Biochemist: Which surface does this antibody Fv cover on its target, a flavin reductase like domain-containing protein from Streptomycetaceae?

The target is: MRLFPTGVALLCTGTGDKAVGMTINALMSVSLTPPRILVSVLNTARAHPVLSASRSFTVHLLSDRQTTTAGQFASREKPAGTALEDLVEQDVLPGALATLWCSVEEVFQGGDHSLFLSRVESIGHGEEDGEPLIFHRGALGTKQQ

The starting antibody is: VH: QVQLQESGPGLVKPSETLSLTCTVSGFSVSETSIHWVRQAPGKGLEWLGVIYFLDQTQYNTPFTSRLTISVDTSKNQFSLKLSSVTAADTAVYYCARLSVAGSSHWGQGTLVTVSS VL: EIVLTQSPDFQSVTPKEKVTITCRASQSVSFLLHWYQQKPDQSPKLLIKHADILESGIPSRFSGSGSGTDFTLTINSLEAEDAATYYCQQTRSDLWTFGQGTKLEIK

Modelled complex:
């Protein structure tokens, strides 16, 4: 999988003291009618129980100017609770290409990950003309020309 | 803040077309899906259909031949047309931003009476 | 089409009592079952989402339970303001449906 480049996103779920975020690249478009995506979340990730209980989340598609944000939410010392809510005020992450508001419809077991088939309820347009953050060969970067 | 408001004529004659507009604020019609729900006087809620933010529609089975839901992005409005109405179509009509996760915003509803 | 059947259709209840309303689905809706309260001349108000998650701002005397085909809305200590009609709704299928409603009166 190191040879397969992906985009990078921030998944946020929960509210108040339970708000959590995590950097993801396991995101797939599933359906247009109705609009659906699939996300894969490690069963032991801190976000997993919060997402399983809330059954709703946001996905922020990250730009190449958001490498620091991606690193923060891939680490153990990531912002959570009110600190996360301050960063993502009213579900807006400054600099993101777009935001998807999602509701879980079905959960499947994929071994050590759970697959969350989810409805995209709405989309927020951000800096859509920006360059995407790319994860390739274990590293974050920009798309290669 | 998200707000929705239905408008249209309160009286429609049998066999004619019922036409309603849903004016929204606090979001763009290109960003979310809108549902239409009706409630006959003294009766329960009946889901009519949805237009997704990708402009595709789905209608409840009894209405597939008579119902059209559409969007006008320049006016930030949704529309409902129901053709060949009868007295059975008398109801309060709601437009709503509904969610599979239970988040919801409803318009205040508008009564449409079908009568000669 | 997924049919939702509520029970009872109507109940006259005394304040401070525990009230239970059921919703039975004709096929599994998993956890995609929601409860609404509607007072006369008002739009429906969401109470419970995903079978058992209390919506923000809703009093804790309301709770929901169940999954699959059998669901319950509970009001643990009924208050006079809870007189209303209650509806379940499923969003499991692409064609959404509501239950027929349960009217609660205080007396």
């Amino acid at each position: 999988m190191r040879l397969f480049p992906t985009g990078v996103a921030l998944l946020c779920t929960g509210t108040g003291d339970k708000a959590v975020g995590m950097t993801i690249n396991a995101l797939m478009s599933v359906s247009l009618t109705p609009p659906r995506i699939l996300v894969s979340v490690l069963n032991t990730a801190r976000a997993h129980p919060v997402l399983s209980a809330s059954r709703s989340f946001t996905v922020h598609l990250l730009s190449d100017r958001q490498t620091t944000t991606a690193g923060q939410f891939a680490s153990r010392e990531k912002p959570a609770g009110t600190a996360l809510e301050d960063l993502v005020e009213q579900d807006v992450l400054p600099g993101a290409l777009a935001t998807l508001w999602c509701s879980v419809e079905e959960v499947f077991q994929g071994g050590d990950h759970s697959l969350f088939l989810s409805r995209v309820e709405s989309i927020g347009h951000g800096e859509e003309d920006g360059e995407p953050l790319i994860f390739h060969r274990g590293a974050l970067g920009t798309k290669q020309q | 803040q998200v707000q929705l408001q239905e408008s249209g004529p309160g009286l429609v004659k049998p066999s004619e077309t019922l036409s309603l507009t849903c004016t929204v604020s606090g979001f763009s019609v290109s960003e979310t899906s809108i549902h239409w729900v009706r409630q006959a006087p003294g009766k329960g809620l009946e889901w009519l259909g949805v237009i997704y933010f990708l402009d595709q529609t789905q209608y409840n089975t009894p209405f597939t031949s008579r119902l059209t839901i559409s969007v006008d992005t320049s006016k930030n409005q949704f529309s409902l047309k129901l053709s060949s109405v009868t007295a059975a179509d008398t109801a309060v009509y709601y437009c709503a931003r509904l969610s599979v996760a239970g988040s919801s915003h409803w318009g205040q509803g508008t009564l449409v009476t079908v009568s000669s | 089409e997924i049919v939702l059947t509520q029970s009872p259709d109507f109940q006259s209840v005394t304040p401070k009592e525990k009230v239970t309303i059921t919703c039975r689905a004709s096929q599994s809706v998993s956890f995609l079952l929601h409860w609404y309260q509607q007072k006369p001349d008002q739009s429906p108000k969401l109470l419970i989402k995903h079978a058992d998650i209390l919506e923000s701002g809703i009093p804790s005397r309301f709770s929901g339970s169940g999954s699959g085909t059998d669901f319950t809305l509970t009001i643990n200590s009924l208050e006079a303001e809870d007189a209303a009609t209650y509806y379940c709704q499923q969003t499991r299928s692409d064609l959404w449906t509501f239950g027929q409603g349960t009217k609660l009166e205080i007396k």

Structural biologist: It covers the target's strands around S103 to E106 and R119 to H125, the stretch from L32 to R36, and a patch at S54 and R55. Antibody numbering runs sequentially along each chain. All structures and shifts in binding here are computed from modelled interfaces, not measured.

Biochemist: What does light-chain R92K+D94G do?

Structural biologist: R92 forms a salt bridge with target E106, while D94 pairs with target R36 and touches P34. The variant is predicted to bind more tightly and becomes the working design. K92 keeps the bridge, and G94 has no stable contact. Heavy-chain A101 and light-chain H50 gain hydrogen bonds to target E121 and S103, respectively, and light-chain W96 meets target R119. The interface may settle differently, but neither change can be credited alone.

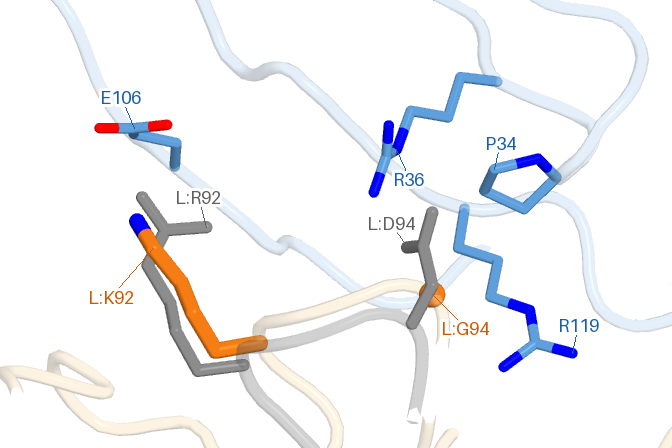
Light-chain R92K+D94G near target P34, R36, E106 and R119, with old side chains gray, new ones orange and target residues blue. Throughout, dashed lines are the polar contacts of just the one model drawn; only those that persist from model to model count as bonds in the text.

Biochemist: And heavy-chain G102Q?

Structural biologist: The glycine only grazes target E121. With glutamine, the design is expected to be a stronger binder, so the change stays. Q102 lies against target W101 and hydrogen-bonds to S122, probably using surface that glycine cannot reach.

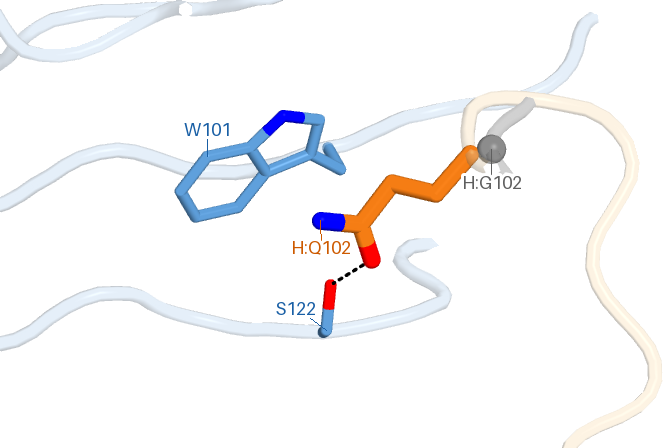
Heavy-chain G102Q beside target W101 and S122.

Biochemist: What about heavy-chain Q58N+Q102F?

Structural biologist: Q58 touches target T33, and Q102 has those W101 and S122 contacts. Predicted binding is about the same, so the working design stands. N58 lets go of the target, while F102 spreads over its S56, F57, T58, W101 and C102. Broader packing may offset the lost contacts.

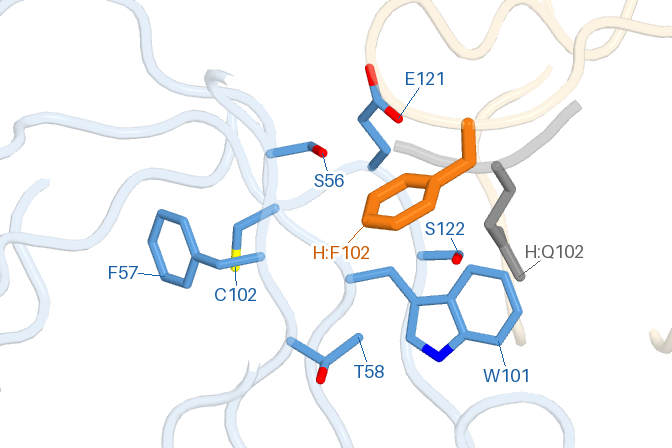
Heavy-chain Q102F among target S56, F57, T58, W101 and C102.

Biochemist: How does light-chain W96K fare?

Structural biologist: The tryptophan rests against target R119. This design is predicted to bind much more weakly and is set aside. It has no reliable modelled arrangement, but replacing a broad ring with a positive charge beside arginine plausibly costs packing and adds repulsion.

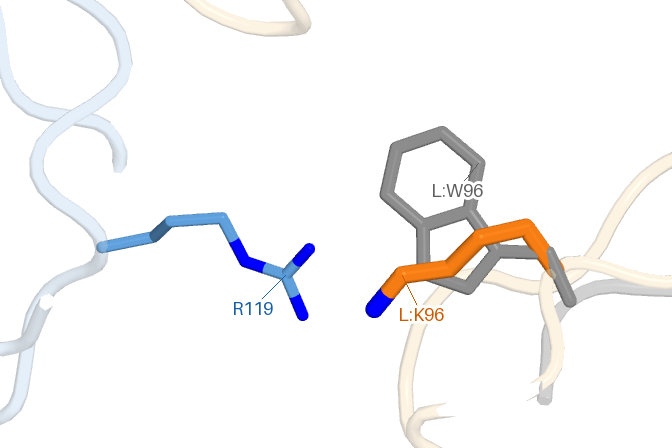
Light-chain W96K near target R119, overlaid on the earlier design's pose.

Biochemist: What happens with heavy-chain E31Y?

Structural biologist: E31 makes a backbone-to-backbone hydrogen bond with target I123 and touches both I123 and H125. Expected binding is essentially unchanged, and glutamate stays. Tyrosine keeps the same contacts, which suggests that the backbone matters more here than the side chain.

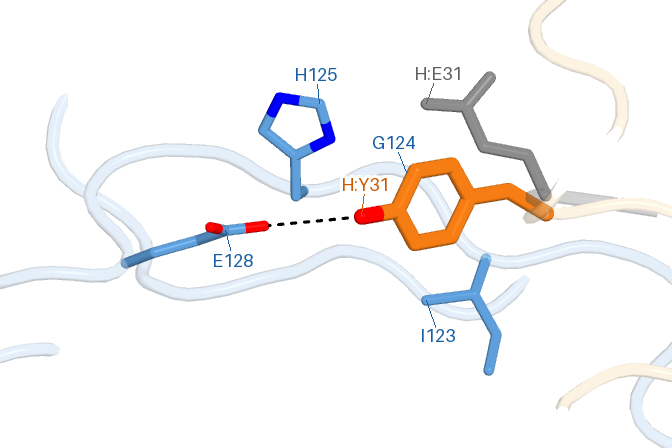
Heavy-chain E31Y alongside target I123, G124 and H125.

Biochemist: And heavy-chain Q102V + light-chain I53V?

Structural biologist: Q102 engages target W101 and S122, and I53 leans on target S54 and R55. The pair is expected to give a weaker binder and is dropped. V102 still meets target W101 but lacks the hydrogen bond, while V53 only brushes target A53 and S54. Shorter reach at either position could be responsible.

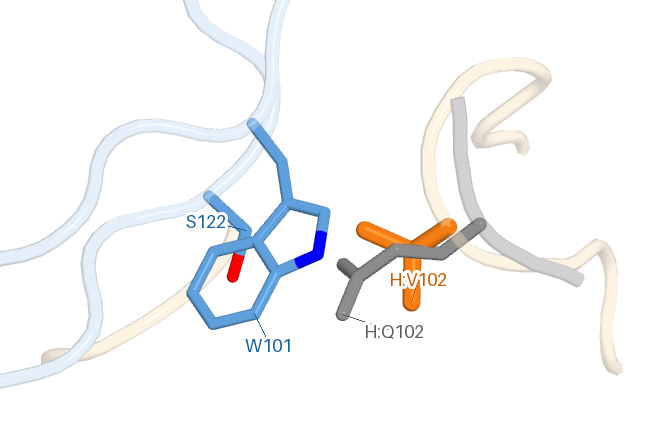
Heavy-chain Q102V with target W101 and S122.

Biochemist: What does heavy-chain V100R do?

Structural biologist: V100 touches target S103 and makes a backbone hydrogen bond to E121. The arginine variant is predicted to bind more weakly, so it is not kept. R100 contacts target W101 instead, and both it and heavy-chain T32 lose their bonds to target E121. The long, charged side chain may pull the loop out of position.

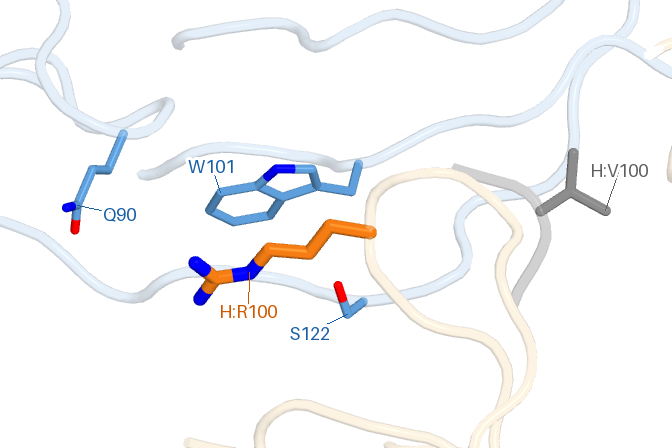
Heavy-chain V100R near target Q90, W101 and S122, with the old binder overlaid on the new pose.

Biochemist: How about light-chain L32R?

Structural biologist: The leucine sits against target E105. A weaker binder is expected, and leucine stays. Arginine still touches that glutamate but forms no salt bridge, while heavy-chain T32, F53 and L54 each lose contact with part of the target. Accommodating it seems to disturb the wider fit, so a nearby opposite charge is no guarantee of a gain.

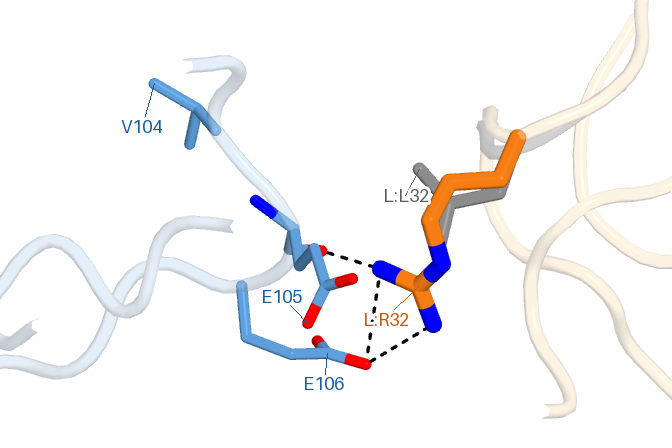
Light-chain L32R beside target V104, E105 and E106.

Biochemist: And heavy-chain V100F?

Structural biologist: Again, valine contacts target S103 and bonds through its backbone to E121. This design is predicted to bind more tightly and becomes the working design. F100 preserves the hydrogen bond that arginine loses, but shows no new packing, so the contacts do not explain the gain.

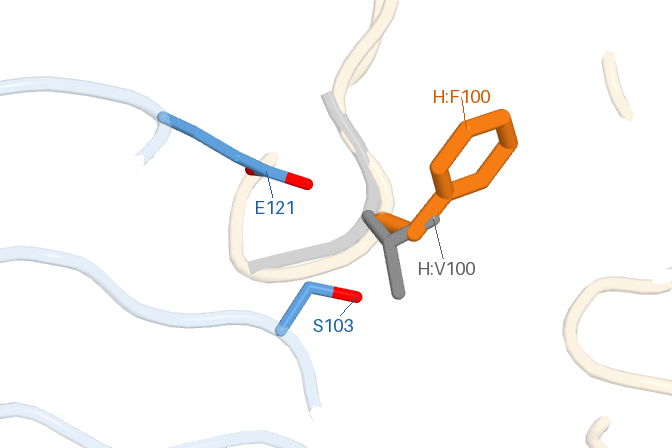
Heavy-chain V100F near target S103 and E121.

Biochemist: What comes of heavy-chain Q102L?

Structural biologist: Glutamine lies against target W101 and hydrogen-bonds to S122. With leucine, predicted binding stays about level, and glutamine is retained. Leucine keeps only the contact with target W101, suggesting that covering this ring matters more than the hydrogen bond.

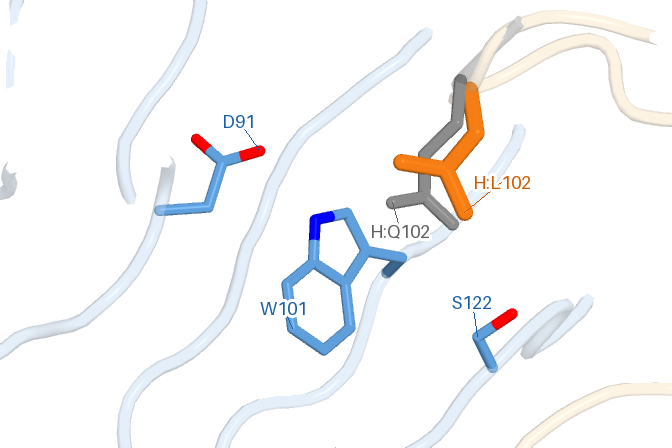
Heavy-chain Q102L with target D91, W101 and S122.

Biochemist: What about heavy-chain Y52I+Q58Y?

Structural biologist: Y52 covers target T33, P34 and P35, and Q58 also meets T33. The design is expected to be a far weaker binder and is discarded. Its placement is too uncertain to assign contacts. Aromatic rings stack well on prolines, so losing Y52 may hurt, though crowding by Y58 is also possible.

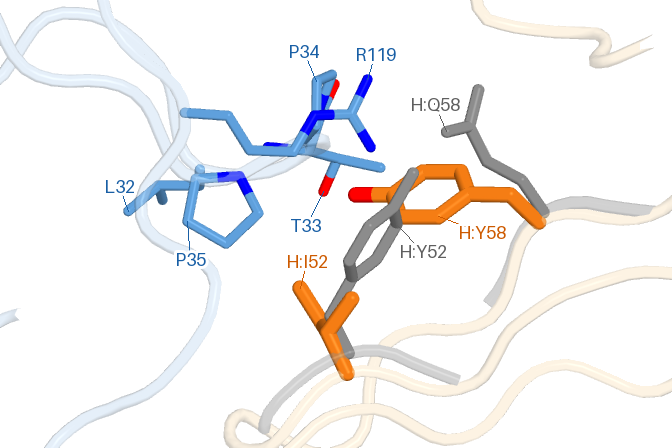
Heavy-chain Y52I+Q58Y near target T33, P34 and P35, overlaid on the earlier design's pose.

Biochemist: How does heavy-chain A101L fare?

Structural biologist: A101 touches target C102 and makes a backbone hydrogen bond to E121. With leucine, the antibody is predicted to bind far more weakly, so alanine remains. Leucine keeps the bond and also reaches target S56, W101 and S103, but heavy-chain Q102 loses target W101 and heavy-chain T32 loses its bond to target S122. The added bulk probably displaces its neighbours.

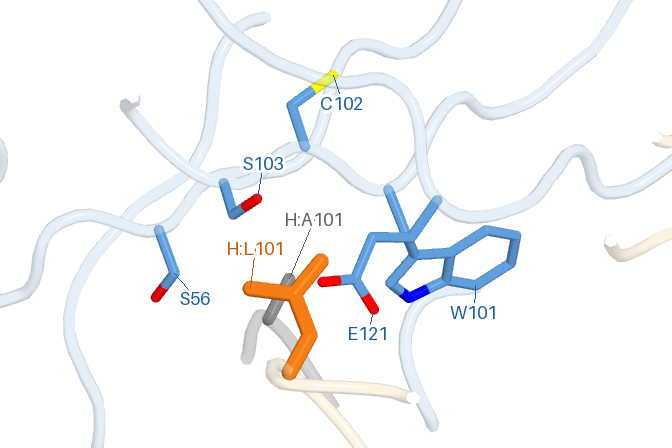
Heavy-chain A101L among target S56, W101, C102, S103 and E121.

Biochemist: And heavy-chain A101H + light-chain F31Q?

Structural biologist: The alanine has those same contacts, and F31 lies across target R55, V104 and E105. A much weaker binder is expected, and neither change is kept. Histidine hydrogen-bonds to the target backbone at F57 and C102, while glutamine trades the ring's packing for a hydrogen bond to target R55. Crowding at heavy-chain 101 would fit the leucine result, but the missing ring may contribute too.

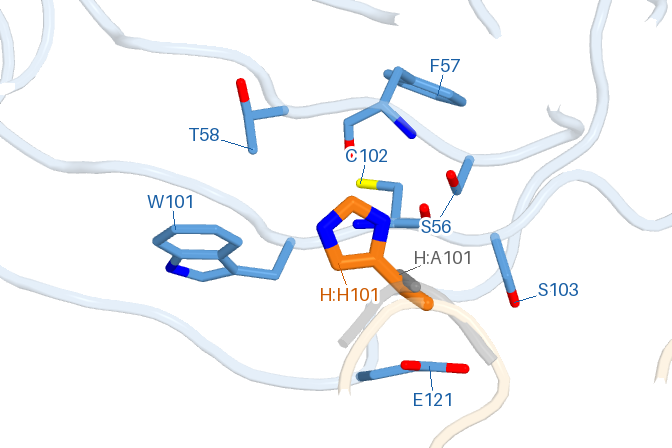
Heavy-chain A101H among target S56, F57, W101 and C102.

Biochemist: What does light-chain L32H do?

Structural biologist: Leucine's partner is still target E105. The variant is predicted to bind much more weakly and is left behind. Histidine adds a hydrogen bond to that glutamate's backbone, but light-chain F31 loses contact with it, and heavy-chain T32 loses its bond to target S122. Taken with arginine, this suggests that larger polar side chains fit poorly here.

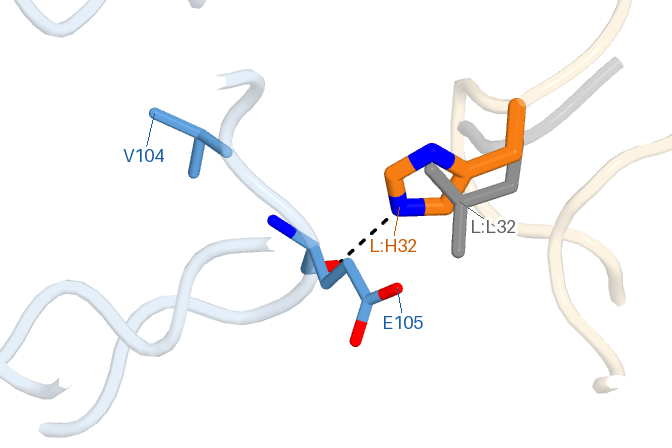
Light-chain L32H beside target V104 and E105.

Biochemist: How about heavy-chain Q58Y + light-chain F31D?

Structural biologist: Q58 meets target T33, and F31 covers target R55, V104 and E105. This pair is expected to make a far weaker binder, so the working design holds. No dependable pose emerges. Aspartate would remove aromatic packing and put negative charge near target E105, but its effect cannot be separated from the tyrosine's.

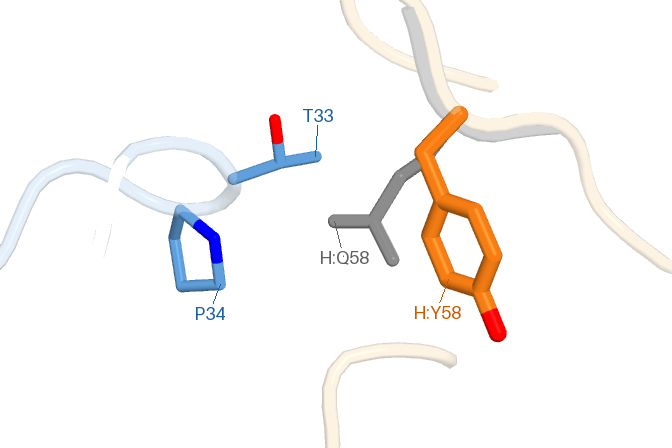
Heavy-chain Q58Y near target T33 and P34, overlaid on the earlier design's pose.

Biochemist: And heavy-chain Q56D + light-chain G94D?

Structural biologist: Q56 rests on target T33, while G94 has no lasting contact. The design is predicted to bind more tightly, and both changes are kept. D56 adds a hydrogen bond to target T33. The restored D94 touches target P34 and forms salt bridges with R36 and R119. Both plausibly help, though neither is tested alone. Glycine's place in an earlier favorable pair therefore does not show that it helps by itself.

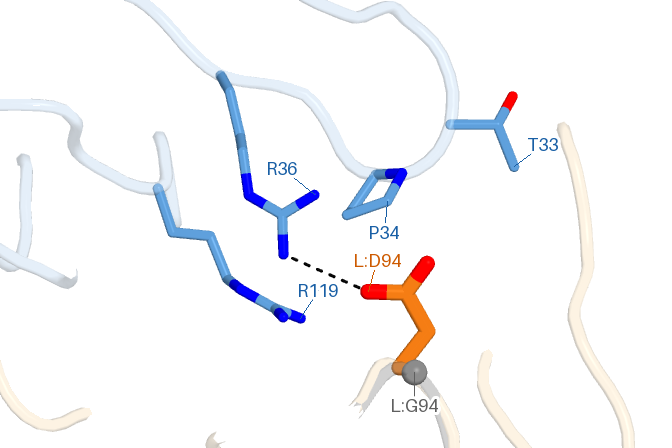
Light-chain G94D with target T33, P34, R36 and R119.

Biochemist: Which design is best overall?

Structural biologist: This one, carrying heavy-chain Q56D+V100F+G102Q and light-chain R92K. It is predicted to bind far more tightly than the start, with a confidently modelled interface.

Its sequence is: VH: QVQLQESGPGLVKPSETLSLTCTVSGFSVSETSIHWVRQAPGKGLEWLGVIYFLDDTQYNTPFTSRLTISVDTSKNQFSLKLSSVTAADTAVYYCARLSFAQSSHWGQGTLVTVSS VL: EIVLTQSPDFQSVTPKEKVTITCRASQSVSFLLHWYQQKPDQSPKLLIKHADILESGIPSRFSGSGSGTDFTLTINSLEAEDAATYYCQQTKSDLWTFGQGTKLEIK

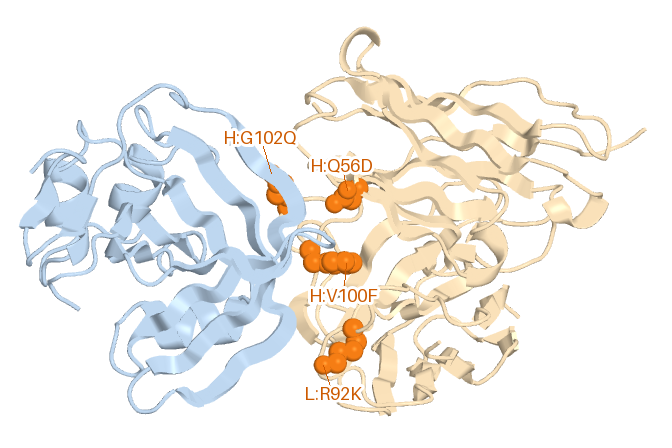
The whole final complex, with the target pale blue, the binder pale orange and side chains that differ from the start as orange spheres.

Biochemist: So what does this target want from a binder?

Structural biologist: The predictions favor hydrogen bonds along the target's E121 to I123, supplied by heavy-chain 31, 32 and 99 to 102, many involving backbone. In the heavy chain, they favor phenylalanine at 100, a small alanine at 101, and glutamine or leucine at 102 to reach target W101, while 31 accepts glutamate or tyrosine.

Aromatic rings carry much of the modelled packing: heavy-chain Y52 and F53 around target P35, light-chain F31 across target R55 and V104, and light-chain W96 on target R119. The favored polar arrangement has light-chain K92 facing target E106, light-chain D94 pairing with target R36 and R119, and heavy-chain D56 bonding to target T33, though these come from paired changes.

The predictions argue against bulk at heavy-chain 101, arginine at heavy-chain 100, large polar replacements for light-chain L32, and giving up interface aromatics. Extra contacts at one position count for little when the rest of the interface loses its fit.